# Mutating a minibinder against a MarR family regulator

The target was a MarR family transcriptional regulator from Desulfobaculum, annotated as a regulator for hemolysin.

Target sequence: MGKGKVEPLEDAPLNLGYAVADVAKSWRSLLDEKMKPLGMSGARWIALICLHDFGPTSQKELAEAIGVEGPTLVRLLDRLEQDGWVKRKVCPTDRRVKMIEIQEKAYAFLDQFINIAQGIKDCITKDIPSKDLMTTLSVLITLRDRLHELNSTST

Starting binder sequence: SEEAARRALARRMARRLREIIEELEEVLETADPEEMTEYDRARAEIHLRAARAILEAVEEGELDTYAFFRLHFFATRLLRRVRRRRRRNQ

Here is the predicted structure of the unmutated complex.
């Protein structure tokens, strides 16, 4: 009989945190790969999508949305503005705020992005029952709400 | 069932939207200019109108999850920013 044994460890299931992070990273990596032939990679396409979806946005909000620090965003915006993708304006109601807005040149790219993003979504959700997708969304919202509560009620 | 899953999603979205609406209403009513700039206030008003519209749509059976997650992302970051400034001013 085996004494002094190494118990077989139960396989730890891939926890929700690893699974969520892995899916998010894989989805973004695929989008990045699809954007490269269009001449758009990294934070540049994310910035354009954010501006398209949300309208004119401050530099601070855009930096938060993209997940980059202010100096990195300034360099990104310099390049995007130089190439005619965006325009910076002083906010009419607060002179300390610079507003970023998308320019007409970007619309052809955004049309291509939307089609590609939809295609990826259709491929990765193929044959998953609608019920399971809706339940997954409900669970993700619940997890996010609980994380929000923990961050807000740390006392 | 698919119908039950849809109702559960609708309830989750609606509950979260009501919370966001209450938080936005509170900061718009009570935050001072050091906590919320004129820009922050204008954005908060836009988020509040969007949240109310999405909630109304959810209550009518339209579950625009894309609009919901967009709103959630920006509104919660604005609220976090206001709260951080409020704590520094104490």
């Amino acid at each position: 009989m085996g004494k002094g044994k190494v118990e077989p460890l139960e396989d730890a299931p891939l926890n929700l945190g690893y699974a969520v992070a892995d899916v998010a990273k894989s989805w973004r990596s695929l989008l990045d790969e699809k954007m490269k032939p269009l001449g758009m990679s990294g934070a540049r396409w994310i910035a354009l999508i954010c501006l398209h979806d949300f309208g004119p946005t401050s530099q601070k909000e855009l930096a938060e949305a993209i997940g980059v620090e202010g100096p990195t965003l300034v360099r990104l915006l310099d390049r995007l503005e130089q190439d005619g993708w965006v325009k910076r304006k002083v906010c009419p109601t607060d002179r300390r705020v610079k507003m970023i807005e998308i320019q007409e040149k970007a619309y052809a790219f955004l049309d291509q992005f939307i089609n590609i993003a939809q295609g990826i979504k259709d491929c990765i959700t193929k044959d998953i029952p609608s019920k399971d997708l809706m339940t997954t969304l409900s669970v993700l919202i619940t997890l996010r709400d609980r994380l929000h509560e923990l961050n807000s009620t740390s006392t | 069932s698919e119908e039950a899953a849809r109702r559960a999603l609708a309830r989750r979205m609606a509950r979260r939207l009501r919370e966001i609406i209450e938080e936005l209403e509170e900061v718009l009513e009570t935050a001072d200019p050091e906590e919320m700039t004129e820009y922050d206030r204008a954005r908060a008003e836009i988020h509040l109108r969007a949240a109310r519209a999405i909630l109304e749509a959810v209550e009518e059976g339209e579950l625009d999850t894309y609009a919901f997650f967009r709103l959630h992302f920006f509104a919660t970051r604005l609220l976090r920013r206001v709260r951080r400034r409020r704590r520094r001013n104490q």

Every structure and outcome here was computed, so binding was predicted and never measured.

## The binder's helices and their target partners

The first candidate changed R to E at position 43, F to R at 69 and F to H at 73. Binder R43, on helix 2, had formed a salt bridge with target E61, while on helix 3 F69 lay against target L137 and I141, and F73 against target A65. The result was a large predicted loss, with no reliable placement of the binder. Putting an acid opposite an acid and a charge on a hydrophobic patch could both have hurt, but the effects could not be separated.

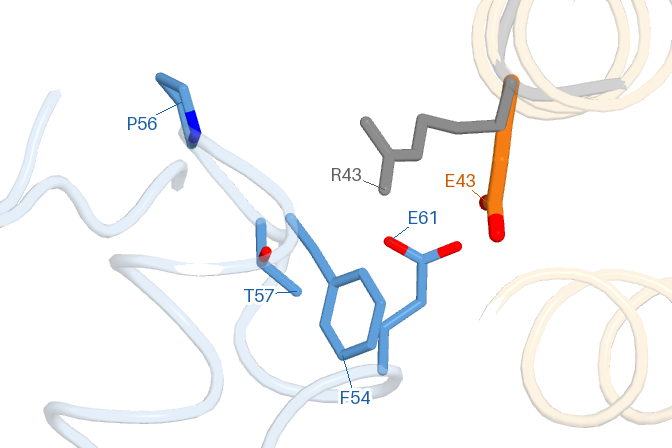
R to E at position 43, overlaid on the parent's pose near target F54, P56, T57 and E61, with the old side chain gray, the new one orange and target residues blue. Dashes in these pictures mark polar contacts in a single prediction; the text counts only contacts that most of the models share.

Next came E to G at position 2, Y to E at 66 and R to E at 77. Binder E2 had rested on target M134, Y66 had packed against and hydrogen bonded to target D53, and R77 had grazed target E64. This candidate ranked worse. G2 and E77 made only faint contacts, and E66 paired with target K121 instead of D53. That new salt bridge apparently did not cover the lost packing.

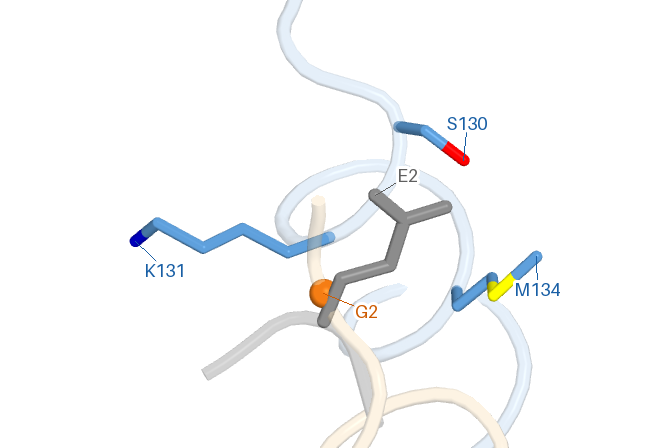
E to G at position 2, beside target S130, K131 and M134.

Another candidate combined S to I at position 1, R to F at 43 and R to S at 85. Binder S1 had brushed target K131, R43 had paired with target E61, and R85 had sat near the like charge of target K60. It ranked far worse and yielded no dependable complex. Losing the salt bridge was one possible cause among the changes.

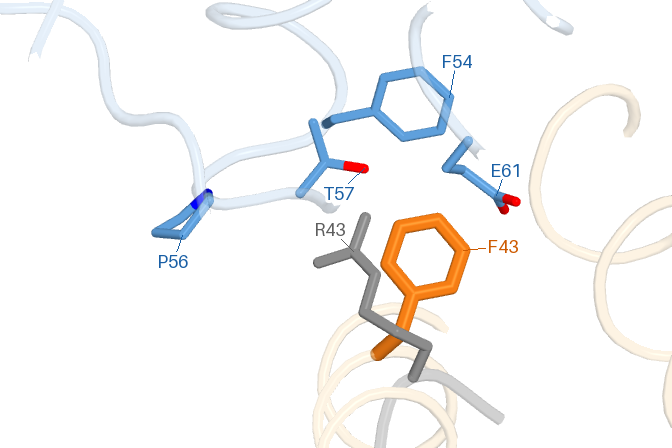
R to F at position 43, with target F54, P56, T57 and E61.

## Helix 1 at target M134, L137 and S138

A single mutation changed L to M at position 9. Binder L9 had nestled against target M134, L137 and S138, with a backbone hydrogen bond to S138. The predicted loss was large, and the binder's position became uncertain. Methionine is also hydrophobic, so leucine's compact, branched shape may have been what mattered.

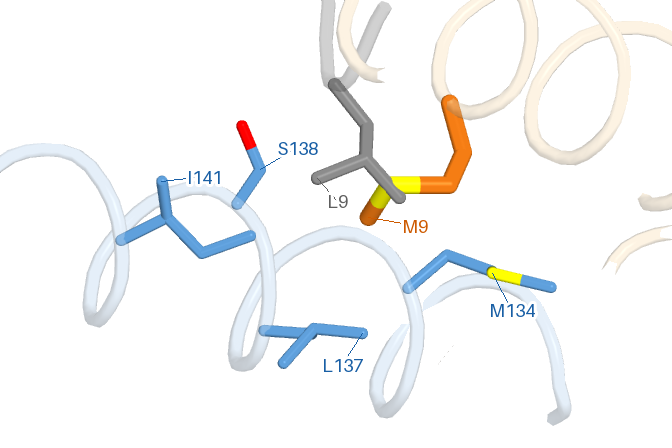
L to M at position 9, among target M134, L137, S138 and I141.

The same leucine, with the same contacts, was then changed from L to F. This candidate ranked far worse too, with no trustworthy arrangement to inspect. A rigid ring probably fitted poorly in a space suited to leucine.

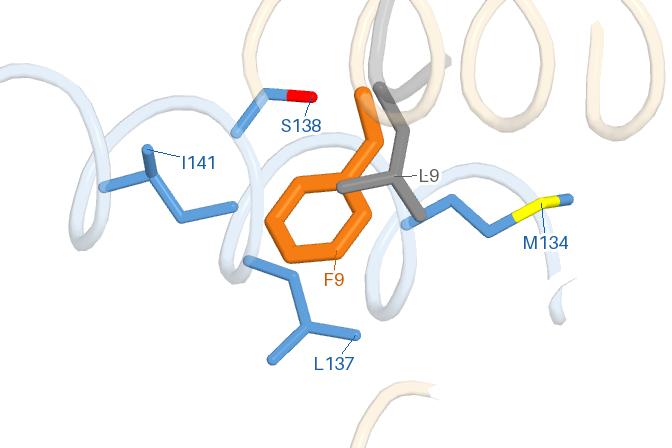
L to F at position 9, overlaid on the parent's pose near target M134, L137, S138 and I141.

## Helix 3 and the ends of the binder

On helix 3, R went to L at position 77, where the arginine had only skimmed target E64. This brought a predicted gain, and the candidate became the parent. Binder L77 settled against target E64 and A65, suggesting that a compact nonpolar side chain suited this helix surface. Elsewhere, binder R43 met target F54 and binder T76 hydrogen bonded to target R144, but both shifts had also appeared in the losing candidate with E77. Leucine's own packing was therefore the likelier explanation.

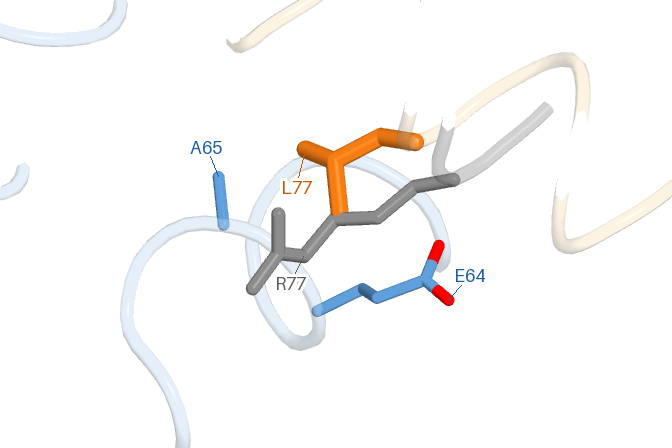
R to L at position 77, next to target E64 and A65.

The following candidate changed S to F at position 1 and R to E at 87. Binder S1 had lightly touched target K131, and R87 had lain against target T155 and hydrogen bonded to it. It ranked far worse, and the model found no convincing complex. Such peripheral contacts did not readily explain a loss that large.

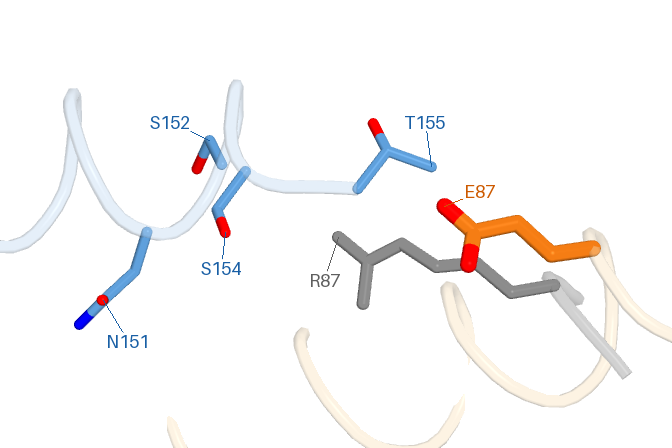
R to E at position 87, near target N151, S152, S154 and T155.

Two neighbors changed together, F to L at position 68 and F to M at 69. Both binder rings had leaned on target I141, and F69 also on target L137. A large predicted loss followed, leaving the binding mode unresolved. Removing both rings may have left too little cover for this hydrophobic patch, though neither mutation could be blamed alone.

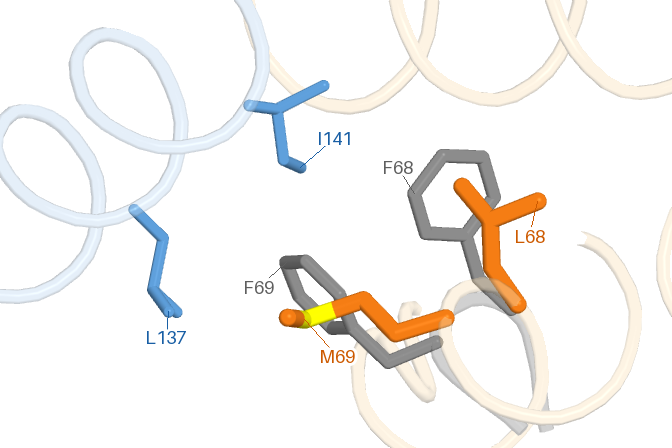
F to L at position 68 and F to M at 69, facing target L137 and I141.

## The target helix from K131 to H148

One candidate changed E to F at position 2, L to P at 9 and F to T at 68. Binder E2 had contacted target M134, L9 the patch around target L137, and F68 target I141. It ranked far worse and could not be placed with confidence. Proline lacks the backbone NH that a helix needs, which made it a natural suspect, although the other mutations may have contributed.

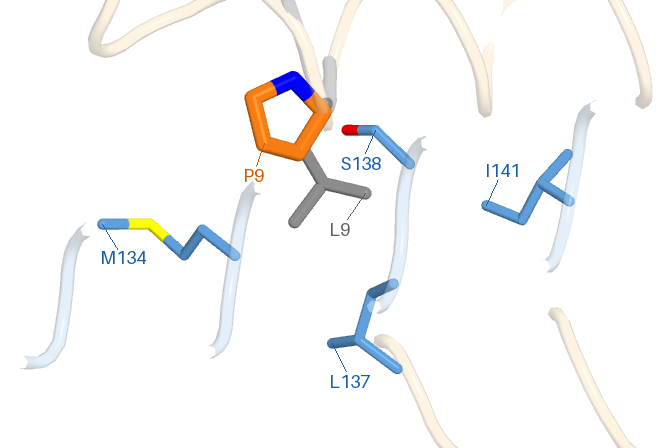
L to P at position 9, overlaid on the parent's pose near target M134, L137, S138 and I141.

Then came F to G at position 73 and R to W at 83. Binder F73 had covered target A65, and R83 had hydrogen bonded to target H148. The outcome was a predicted loss. Neither new residue kept a consistent hold on the target, which plausibly explained it, and glycine may also have loosened helix 3.

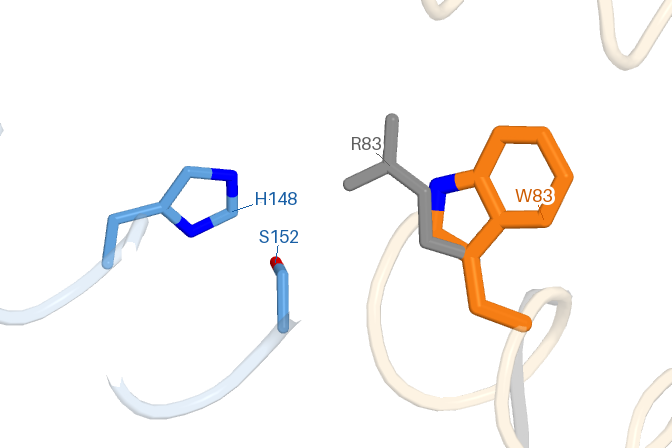
R to W at position 83, with target H148 and S152.

The next mutations were R to H at position 12, F to L at 73 and R to P at 85. Binder R12 had packed against and hydrogen bonded to target T142, F73 had rested on target A65, and R85 had been close to target K60. The candidate ranked worse. H12 kept the bond to T142 and touched target S138, but L73 left A65 and only grazed target R144, while P85 had no stable partner. The lost ring or a proline in helix 3 could have been responsible.

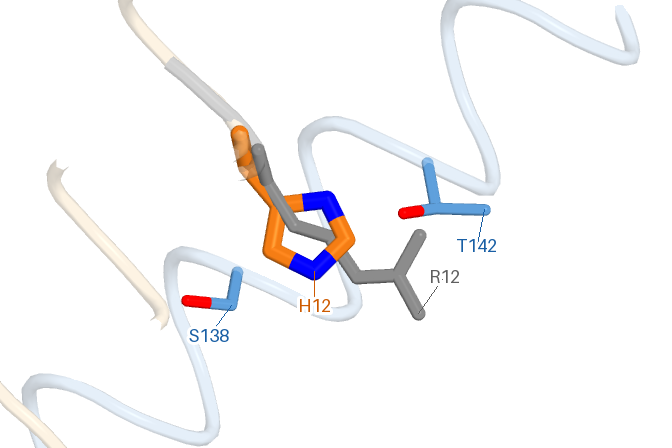
R to H at position 12, beside target S138 and T142.

On helix 1, A went to H at position 5, where the alanine had sat against target K131. This alone gave a large predicted loss, with no credible docking arrangement. The helices probably approached too closely there to admit a ring.

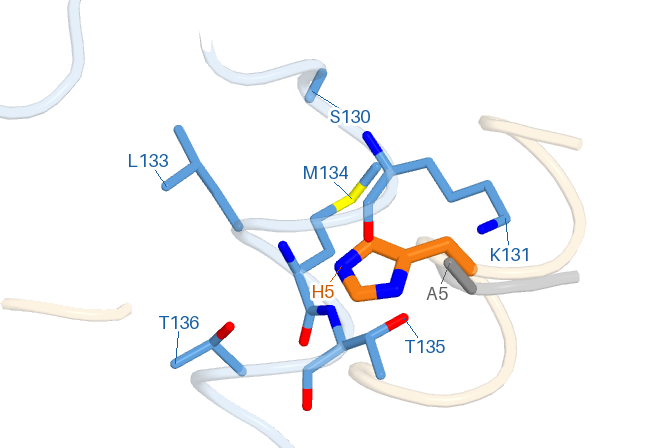
A to H at position 5, overlaid on the parent's pose near target K131, M134 and T135.

## The surfaces around target F54 and R144

A pair of mutations changed H to T at position 72 and F to W at 74. Binder H72 had lain against target R144, and F74 against target D53 and F54. The candidate ranked better and took over as parent. W74 spread across target C50, F54, T57, E61 and A65, while T72 hydrogen bonded to target R144, as binder T76 had done before. T76 now touched target H148, and binder R16 came near the like charge of R144. The larger ring likely filled its site more fully, but the credit belonged to the pair.

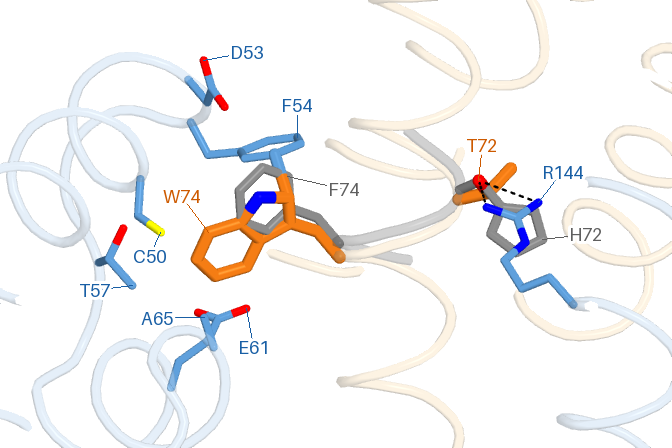
H to T at position 72 and F to W at 74, with target C50, F54, E61, A65 and R144.

Back on helix 1, the mutations were A to R at position 8, R to A at 12 and R to T at 16. Binder A8 had hardly reached target S138, and R12 had touched target I141 and hydrogen bonded to T142. Binder R16 had formed a salt bridge with target D145 while sitting near target R144. Together the mutations gave a predicted gain, and all were carried forward. R8 hydrogen bonded to target T135, A12 kept the contact with I141, and T16 packed against D145 and hydrogen bonded to it. Relief of the repulsion with R144 may have helped, as may the new bond to T135.

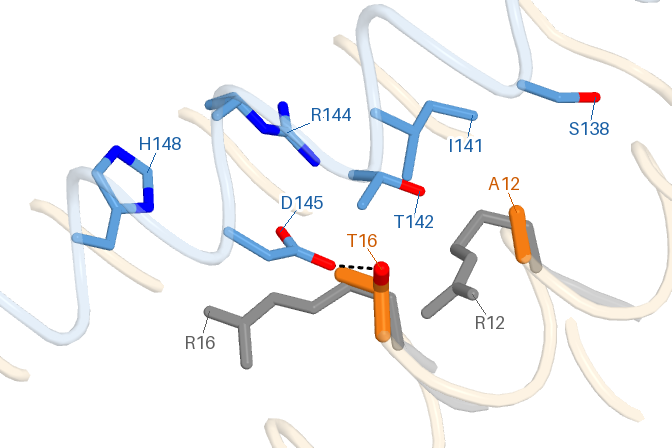
R to A at position 12 and R to T at 16, along target I141, T142, R144 and D145.

## Contacts near target M134, F54 and K60

A further candidate changed E to D at position 2, L to H at 9 and R to N at 43. Binder E2 had rested on target K131 and M134, and L9 on target M134 and L137. Binder R43 had lain against target F54 and hydrogen bonded to the backbone of target P56. The predicted loss was large. D2 barely reached its partners, H9 kept L137 but lost M134 and the backbone bond to target S138, and N43 held only F54. Given the earlier single mutations, replacing leucine was a likely contributor.

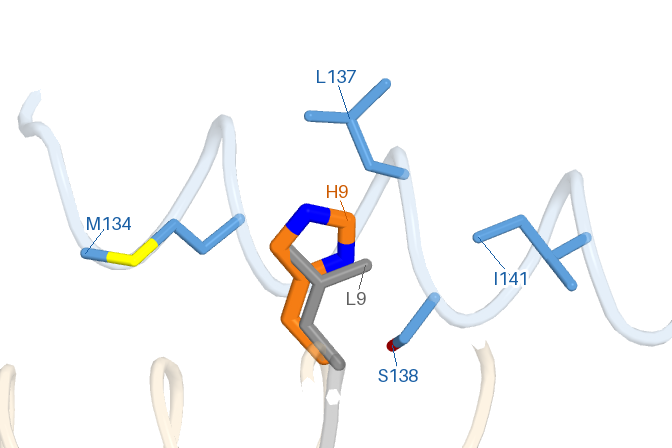
L to H at position 9, among target M134, L137, S138 and I141.

On helix 2, H went to N at position 47, where the histidine had leaned on target F54. The ranking was essentially unchanged, and the parent stayed. Binder N47 only brushed F54, so this contact seemed to contribute little.

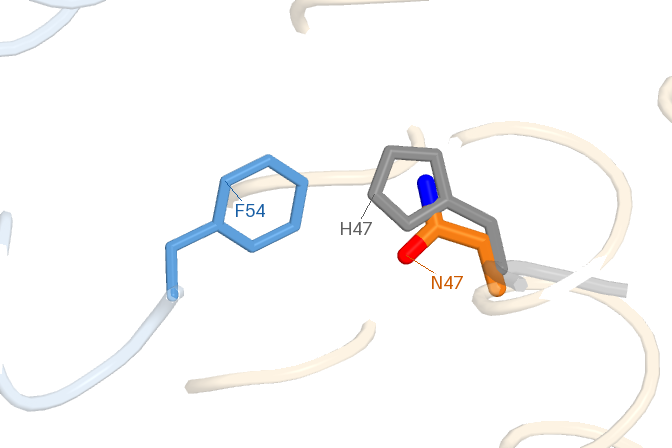
H to N at position 47, next to target F54.

Another set was S to E at position 1, F to L at 69 and R to N at 85. Binder S1 had grazed target K131, F69 had covered target L137, I141 and R144, and R85 had been near target K60. It ranked about level with the parent, which was retained. E1 still grazed K131, L69 made only faint contacts, and N85 had no lasting partner. Binder L9 and T65 gained packing on target S138 and L137, respectively, perhaps compensating for the missing ring.

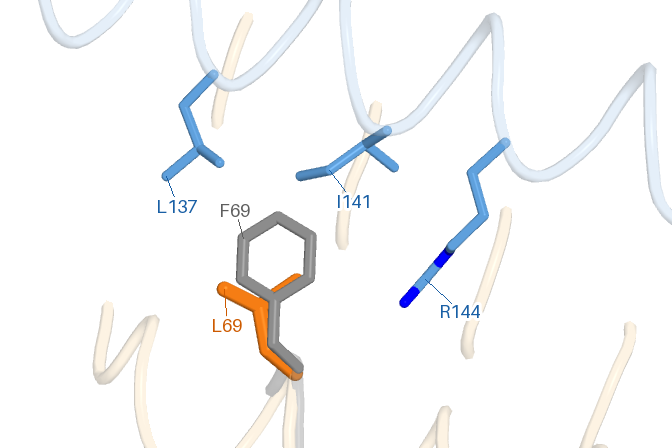
F to L at position 69, facing target L137, I141 and R144.

A lone mutation changed R to Q at position 85, the binder arginine near the positive charge of target K60. There was no appreciable predicted gain or loss, so it was not kept. Q85 made no persistent contact, and binder R81 added packing on target E64. The apparent repulsion had probably cost little.

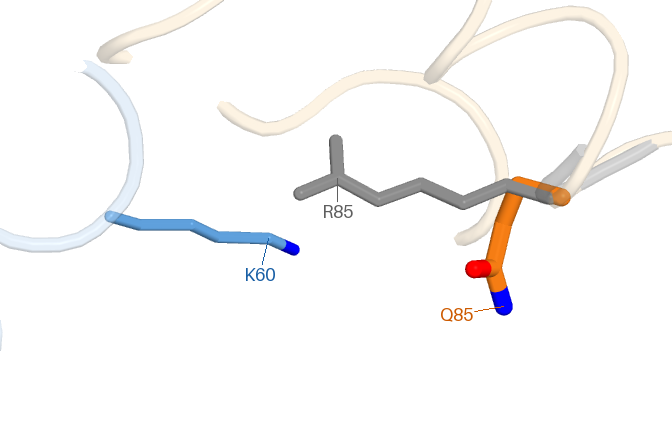
R to Q at position 85, near target K60.

## The interface as a whole

The best design carried R8, A12, T16, T72, W74 and L77. It ranked far better than the start, and its interface was predicted with confidence.

Final binder sequence: SEEAARRRLARAMARTLREIIEELEEVLETADPEEMTEYDRARAEIHLRAARAILEAVEEGELDTYAFFRLTFWATLLLRRVRRRRRRNQ

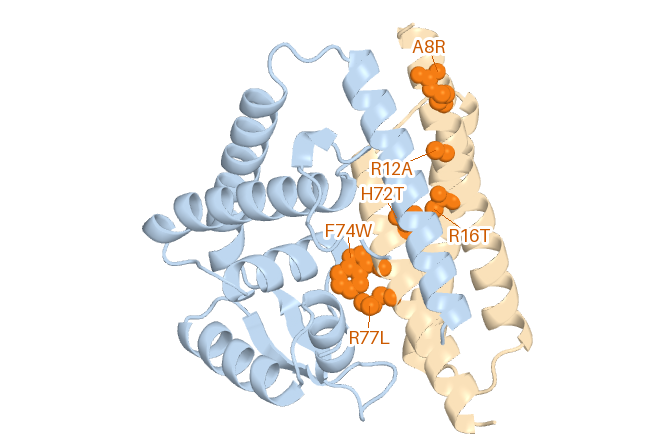
The whole final complex, with the target pale blue, the binder pale orange and side chains that differ from the start as orange spheres.

Along the target helix bearing K131, M134 and L137, the predictions favored a small side chain at binder position 5 and leucine at 9, where even methionine was rejected. Farther along, they favored binder R8, A12 and T16 as a set, offering hydrogen bonds to target T135 and D145 with less positive charge near target R144. Binder F68 and F69 covered target I141, and although leucine at 69 was tolerated in one combination, replacing both rings was disfavored.

Around target F54 and A65, the predictions favored nonpolar packing: leucine at binder position 77, and tryptophan at 74 together with threonine at 72, which bonded to target R144. Binder F73, R43 and Y66 seemed worth keeping, though each was replaced only alongside other mutations. Binder positions 47 and 85 accepted a neutral polar residue with little effect. The predictions argued against a bulky residue at 5, any of the tested replacements for L9 and, less directly, proline or glycine within the contacting helices.